The target is proteasome assembly chaperone 3 from a flowering plant of the Pentapetalae, and the binder is a nanobody of 119 residues. The site has two parts: a stretch of strands bearing both hydrophobic and polar side chains, and a largely polar helical face.

Target sequence: MESSVQHFPVTHKECSVVIKGNKTDMVISGYDDHFLVIATQIGSMGTILHARFSMMYSAFVARKDESLSIHPTFNVSVIFGKRDEPMLVACARQLIEHISTSGSSKPLVLSLGLQDHSSETLRGVVSAVTANRVW

Starting nanobody: EVQLVESGGGVVQPGGSLRLSCAASGFTFSDYYMSWVRQAPGKGPEWVSWINFDGIAKFYADSVKGRFTISRDNSKNTLYLQMNSLRPEDTALYYCATDDGDEGVIEYSSQGTLVTVSS

Backbone model:
Amino acid sequence: MESSVQHFPVTHKECSVVIKGNKTDMVISGYDDHFLVIATQIGSMGTILHARFSMMYSAFVARKDESLSIHPTFNVSVIFGKRDEPMLVACARQLIEHISTSGSSKPLVLSLGLQDHSSETLRGVVSAVTANRVW
Amino acid sequence: EVQLVESGGGVVQPGGSLRLSCAASGFTFSDYYMSWVRQAPGKGPEWVSWINFDGIAKFYADSVKGRFTISRDNSKNTLYLQMNSLRPEDTALYYCATDDGDEGVIEYSSQGTLVTVSS
């Protein structure tokens, strides 16, 4: 037994859905300082991504004019796995967008172990996670 | 050819309402994040509101939060901004634009429609 902060999530959901013919097991958990979403069709973690949202004043360029303006900014990085998977980045991006509009400032840790990275599969993952959201 | 055409601007008294529309053509509208941007005379551009592909995620500048509502109808390729409780400081040229949310840079934008709030 180790003593670490946040052994257990504050909220937790598990579900199983079929996406593009593949059984997809999901865990969706809310912790004090982040959300964890796992979606696997292959029984392993796959690619792990971190996503965060910020709203800050920065250079803002529109129609060739520049100013300082507040603007929503999303950052997604791959923690583990192949870095050249834009569809997985897009999935993480969409989920952090939804988390942020719910009023939460928590970042997302997303584990995706999928048979394919088609837009149909990733839209299915986003839909299922959103339907079972803990935020 | 990419086109964004807005409508709904005009002159309104303080406390009034206007609804802006932005019709898109020449691209797959549902693939794009969208923003409303305004620019008062002699000022730089100010981001107003942002909406994601499916319309679920929305953000607002603090100056308009609670008064303006962004929405989209992907079946009609149209973006909307409902502006309520208008104030003189909302006077500006308003335009819609595609906005990926990464670098604060707007790629495609409409020509703009003038909104004047004055008694």

On the target, the strand region runs from F53 to F74 and includes F60, V61, H71 and P72. The helical face presents R93, Q94, E97, H98, S100 and T101. Residues are numbered sequentially along each chain, without an antibody numbering scheme. All structures and binding outcomes here are computed predictions, not measurements. Each step is compared with the working design, the best variant so far.

When F53M is applied to the starting nanobody, binding to the target should persist about unchanged. The binder's F53 rests against target Q94, whereas methionine finds no lasting partner. Losing this contact appears to cost little, which suggests that the ring contributes only modestly. The mutation is not carried forward.

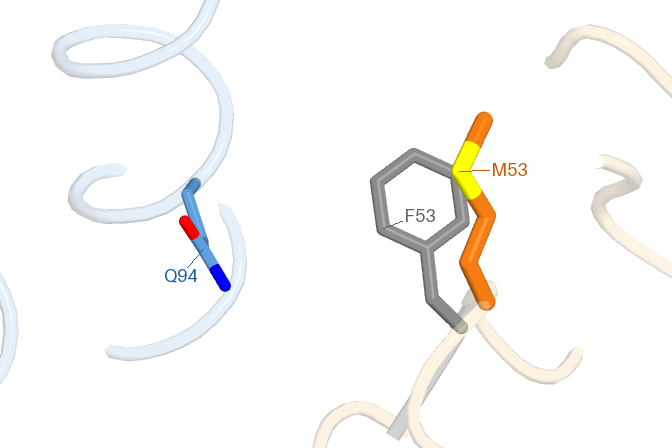
Binder mutation F53M beside target Q94, with the old side chain in gray, the new one in orange and the target residue in blue. These views use one predicted model apiece and draw its polar contacts as dashes; a bond that most other predictions lack is treated as absent in the text.

The Y33V and F59Y variant of the binder is predicted to lose affinity. Y33 lies against target R93 and E97 and hydrogen bonds to E97, while the short valine hardly reaches either. At binder position 59, tyrosine adds hydrogen bonds to target S100 but gives up packing against P72, F74 and T101. Elsewhere, binder N52 loses its bond to target E97 and binder D99 parts from target H71. The new contacts apparently fail to repay these losses, although the cost cannot be assigned to either mutation alone. Both are set aside.

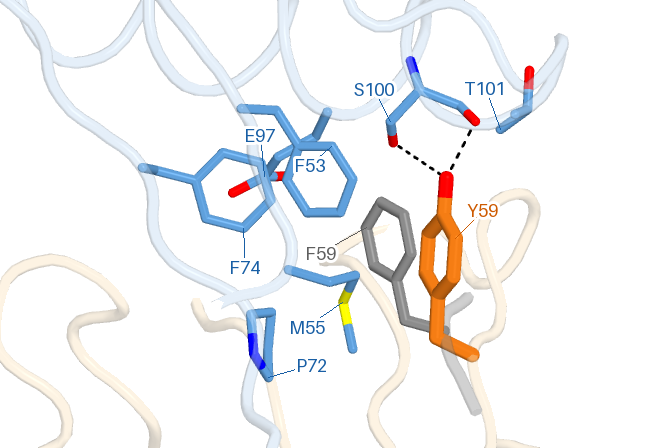
Binder mutation F59Y among target residues including F53, P72, F74, S100 and T101.

Judged against the working design, F53Y with A57R confers essentially no change in predicted binding. Tyrosine meets target Q94 as phenylalanine does. Arginine keeps the alanine's contacts with target E97 and T101, reaches H98, and hydrogen bonds to H98 and T101, while binder F59 slips off target F74. Added hydrogen bonds need not add affinity, since polar groups must give up water to form them. The working design stays as it is.

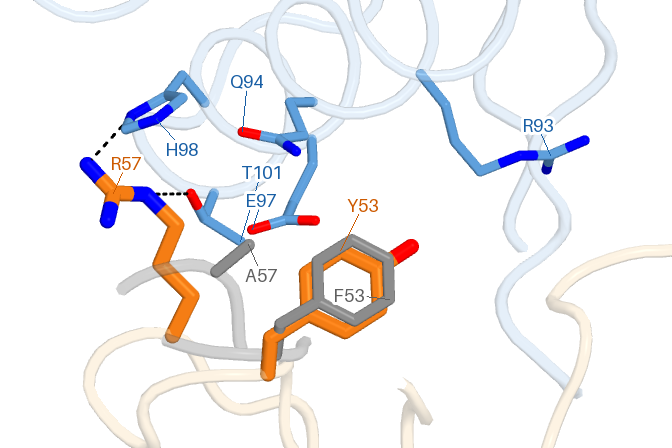
Binder mutations A57R and F53Y with target R93, Q94, E97, H98 and T101.

With A57M, interaction with the target is predicted to be disfavoured. Methionine touches the same target residues as alanine, E97 and T101, but binder Y33 loses its packing against target R93, and binder F59 against target F74. The longer side chain may unsettle its neighbours without the compensating hydrogen bonds that arginine offers. Alanine is retained.

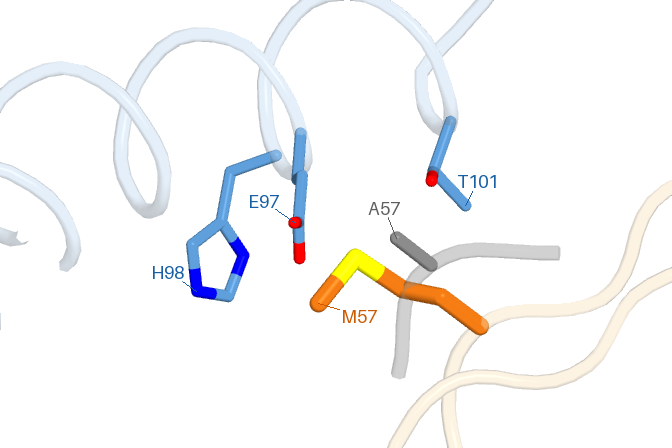
Binder mutation A57M with target E97, H98 and T101.

G104L is expected to weaken binding greatly. G104 makes a main-chain hydrogen bond with the backbone of target V61. The leucine variant cannot be placed reliably on the target, so its contacts are unknown. Glycine permits close approaches and backbone angles that other residues resist, and either property could matter here. The working design keeps G104.

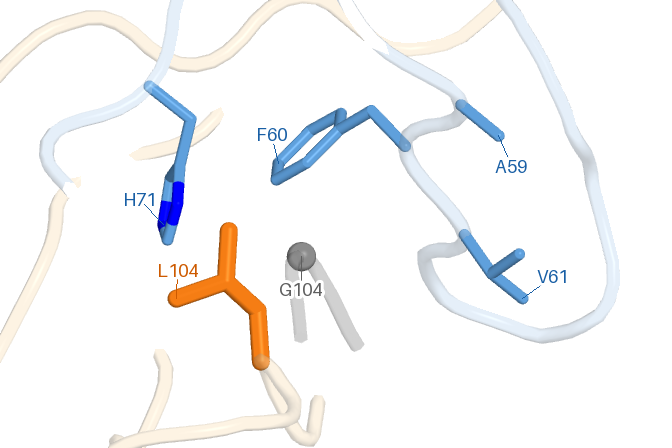
Binder mutation G104L, laid onto the earlier design's pose, with target A59, F60, V61 and H71.

The binder with W50H and G104Y should bind the target less avidly than the working design. The broad ring of W50 spans both parts of the site, touching target P72, F74 and E97, whereas histidine offers only a hydrogen bond to E97. Tyrosine at 104 loses the backbone bond to target V61 and merely grazes P72 and R93. Binder Y33 and N52 also lose their bonds to target E97, although binder D99 gains a salt bridge to target R93. Either mutation could account for the decline, and neither is kept.

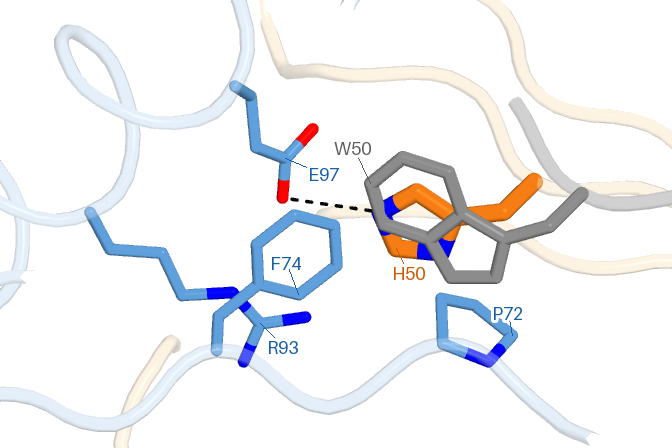
Binder mutation W50H with target P72, F74, R93 and E97.

When Y33R and I56T are applied, binding to the target should strengthen greatly. Arginine replaces the tyrosine's hydrogen bond to target E97 with a salt bridge and still lies against target R93, despite their like charges. Threonine at 56 only brushes target H98, where isoleucine packs, and binder D102 loses its salt bridge to R93. Pairing a positive charge with E97 is the likeliest source of the gain, though this step does not separate the mutations. Both enter the working design.

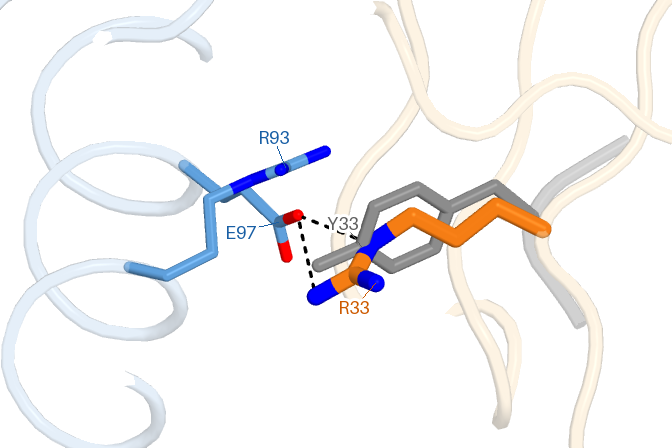
Binder mutation Y33R with target R93 and E97.

The W50R and T56G variant is predicted to lose much of its affinity. It has no dependable modelled position on the target, so only the old contacts can guide interpretation. T56 has little contact with target H98, while W50 covers target P72, F74 and E97. Exchanging that flat aromatic surface for a flexible, charged chain is therefore the more plausible cause. The pair is discarded.

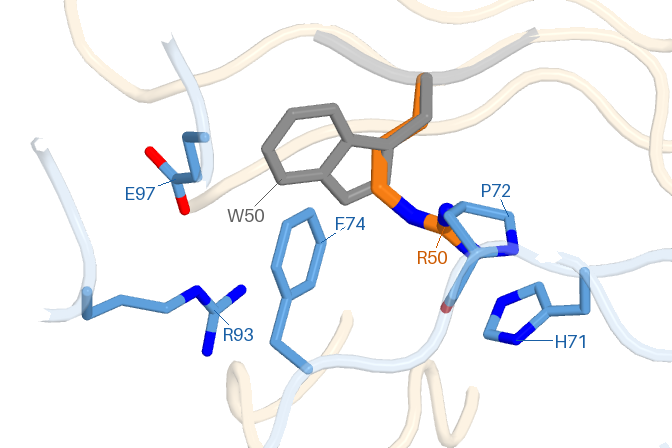
Binder mutation W50R, laid onto the earlier design's pose, with target H71, P72, F74, R93 and E97.

Judged against the working design, G101D with I106D confers diminished predicted binding. G101 shares a backbone hydrogen bond with target F74, and I106 sits against target A62. Neither aspartate holds a contact, and binder P45 also loses its hold on target A62 and S67. Carboxylates are costly to remove from water, so they probably suit these nonpolar neighbours poorly. Neither mutation is adopted.

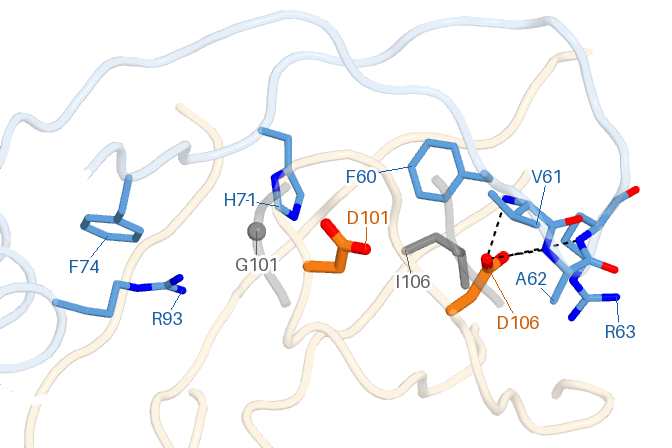
Binder mutations I106D and G101D among target residues including F60, V61, A62, F74 and R93.

With D99N, interaction with the target is predicted to be strongly disfavoured. D99 both touches and hydrogen bonds to target H71, but asparagine, almost the same size, makes no stable contact. The backbone bonds from binder D100 to target R93 and from binder G101 to target F74 disappear too. The carboxylate thus seems to position this part of the binding loop in a way that the neutral amide cannot. D99 stays.

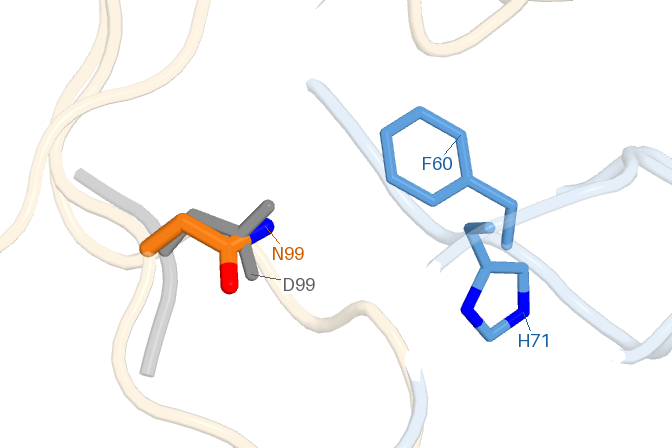
Binder mutation D99N with target F60 and H71.

Y32I together with I106L is expected to improve binding. Binder position 32 has no persistent contact with the target before or after. At 106, isoleucine touches only target A62 in the working design, whereas leucine also reaches F60 and forms a backbone hydrogen bond with V61. Binder V105 and S109 settle against target V61 and R63, respectively. Moving the side-chain branch away from the backbone may let this segment lie closer to the strand, although an indirect effect of Y32I remains possible. Both mutations are carried forward.

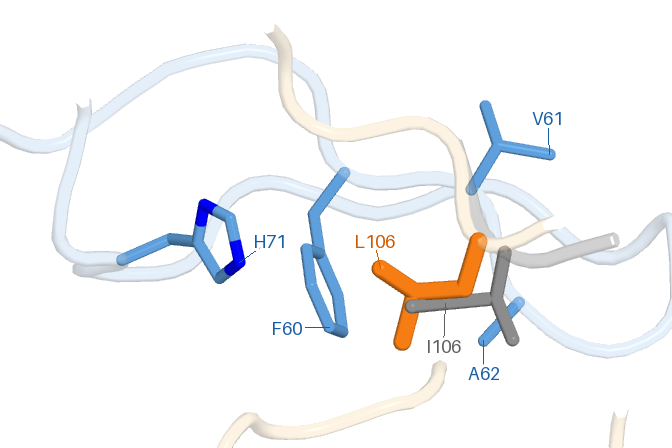
Binder mutation I106L with target F60, V61, A62 and H71.

The binder with F53D and G101F should bind far less avidly than the working design. Aspartate at 53 trades packing against target Q94 for a hydrogen bond, but brings a negative charge near target E97. Phenylalanine at 101 loses the backbone bond to target F74 and scarcely meets R93, while binder R33 no longer packs against R93 and binder D100 no longer bonds to it. Charge repulsion and a displaced loop may both contribute. The working design is unchanged.

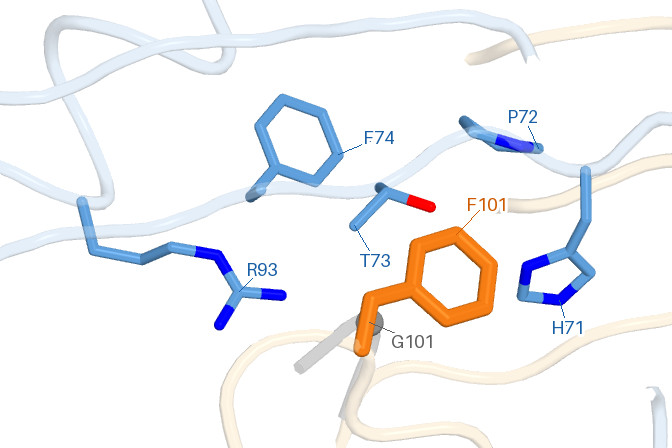
Binder mutation G101F with target H71, P72, T73, F74 and R93.

When F53T and T56V are applied, binding should remain about the same. Threonine at 53 retains little of the ring's contact with target Q94. T56, which hydrogen bonds to target H98 in the current working design, gives way to a valine that packs there instead, and binder D54 gains hydrogen bonds to Q94 and H98. Small gains and losses may cancel, and the pair is not taken up.

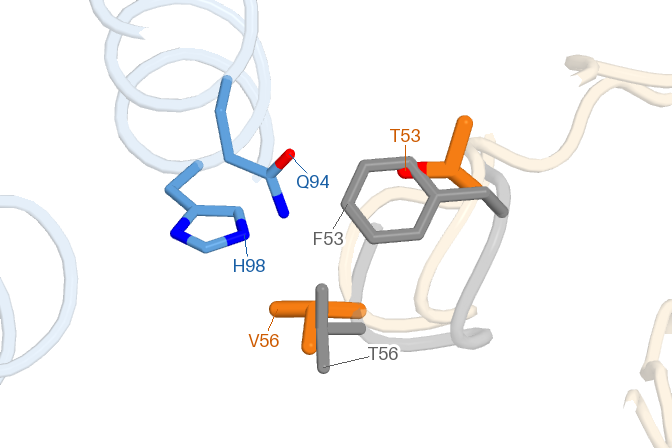
Binder mutations T56V and F53T with target Q94 and H98.

The T56I variant gains predicted affinity. Isoleucine, the starting residue at this position, replaces the hydrogen bond to target H98 with nonpolar packing. Binder D54 bonds to target Q94 and H98, as in the valine variant, and the backbone of binder K58 bonds to target T101. A hydrophobic side chain against the histidine ring seems to seat this loop well. The result also supports Y33R as the source of the earlier gain made alongside I56T. T56I joins the working design.

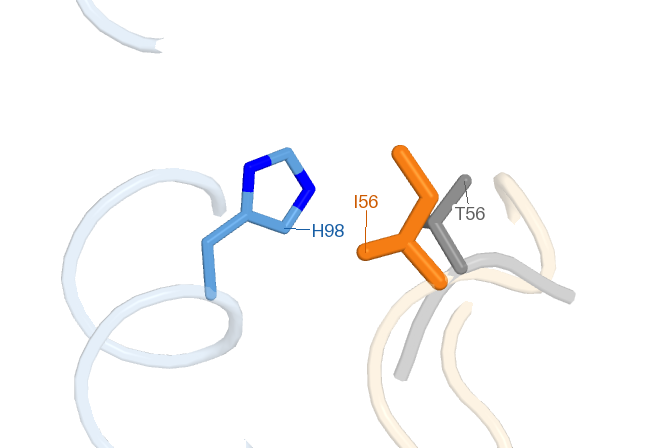
Binder mutation T56I with target H98.

Judged against the working design, A57L confers weaker predicted binding. Leucine keeps the contacts with target E97 and T101 and adds H98. However, binder W50 loses target F74, binder N52 loses its bond to target E97, and binder P45 leaves target E66. As with methionine, extra nonpolar bulk here appears to disturb more than it supplies. Alanine remains.

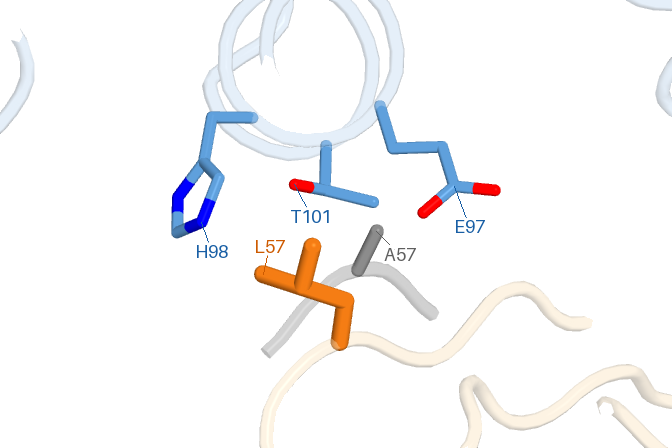
Binder mutation A57L with target E97, H98 and T101.

With R33Y and G101F, interaction with the target is expected to be strongly disfavoured. Tyrosine reduces the salt bridge with target E97 to a hydrogen bond and packing. Phenylalanine leans on target R93 but forfeits the glycine's backbone bond to target F74, and binder D54 loses its bonds to target Q94 and H98. Earlier steps make both mutations plausible contributors, and neither is kept.

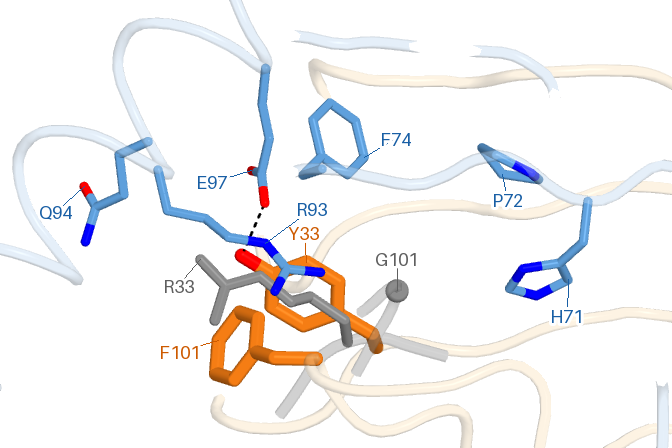
Binder mutations G101F and R33Y among target residues including F74, R93, Q94 and E97.

The best design overall differs from the start by Y32I, Y33R and I106L, with isoleucine again at position 56. It is predicted to bind far better than the starting nanobody, and its interface is modelled with confidence.

Final sequence: EVQLVESGGGVVQPGGSLRLSCAASGFTFSDIRMSWVRQAPGKGPEWVSWINFDGIAKFYADSVKGRFTISRDNSKNTLYLQMNSLRPEDTALYYCATDDGDEGVLEYSSQGTLVTVSS

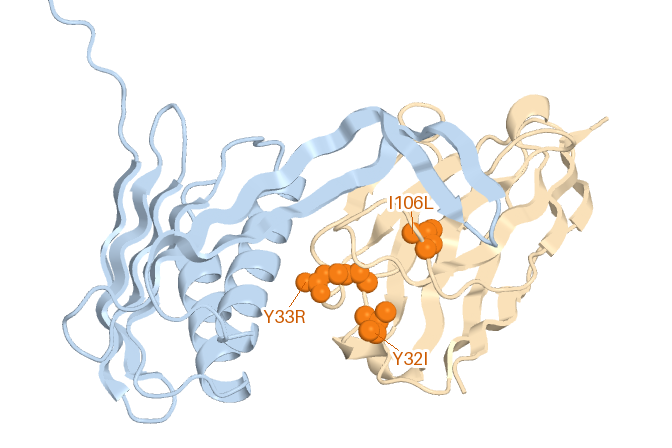
The whole final complex, with the target in pale blue, the binder in pale orange and the side chains that differ from the start as orange spheres.

Against the target's helical face, the predictions favour arginine at binder position 33 to pair with target E97, isoleucine at 56 to cover target H98, and a small alanine at 57. Binder position 53 is more tolerant, at least of uncharged residues. The aromatic side chains of binder W50 and F59 link the helical face to the strands, where binder V37, P45 and W47, never varied here, pack around target F60.

Along the strands, the predictions favour a binder loop that can bond through its backbone: aspartate at 99 against target H71, glycine at 101 and 104 to pair with target F74 and V61, and leucine at 106 over target F60 and A62. Single mutations argue against a neutral amide at binder position 99, leucine at 104 and larger nonpolar residues at 57. Paired mutations, with less certainty, argue against replacing binder W50 or G101, shortening the side chain at 33, or placing a negative charge at 53 or 106.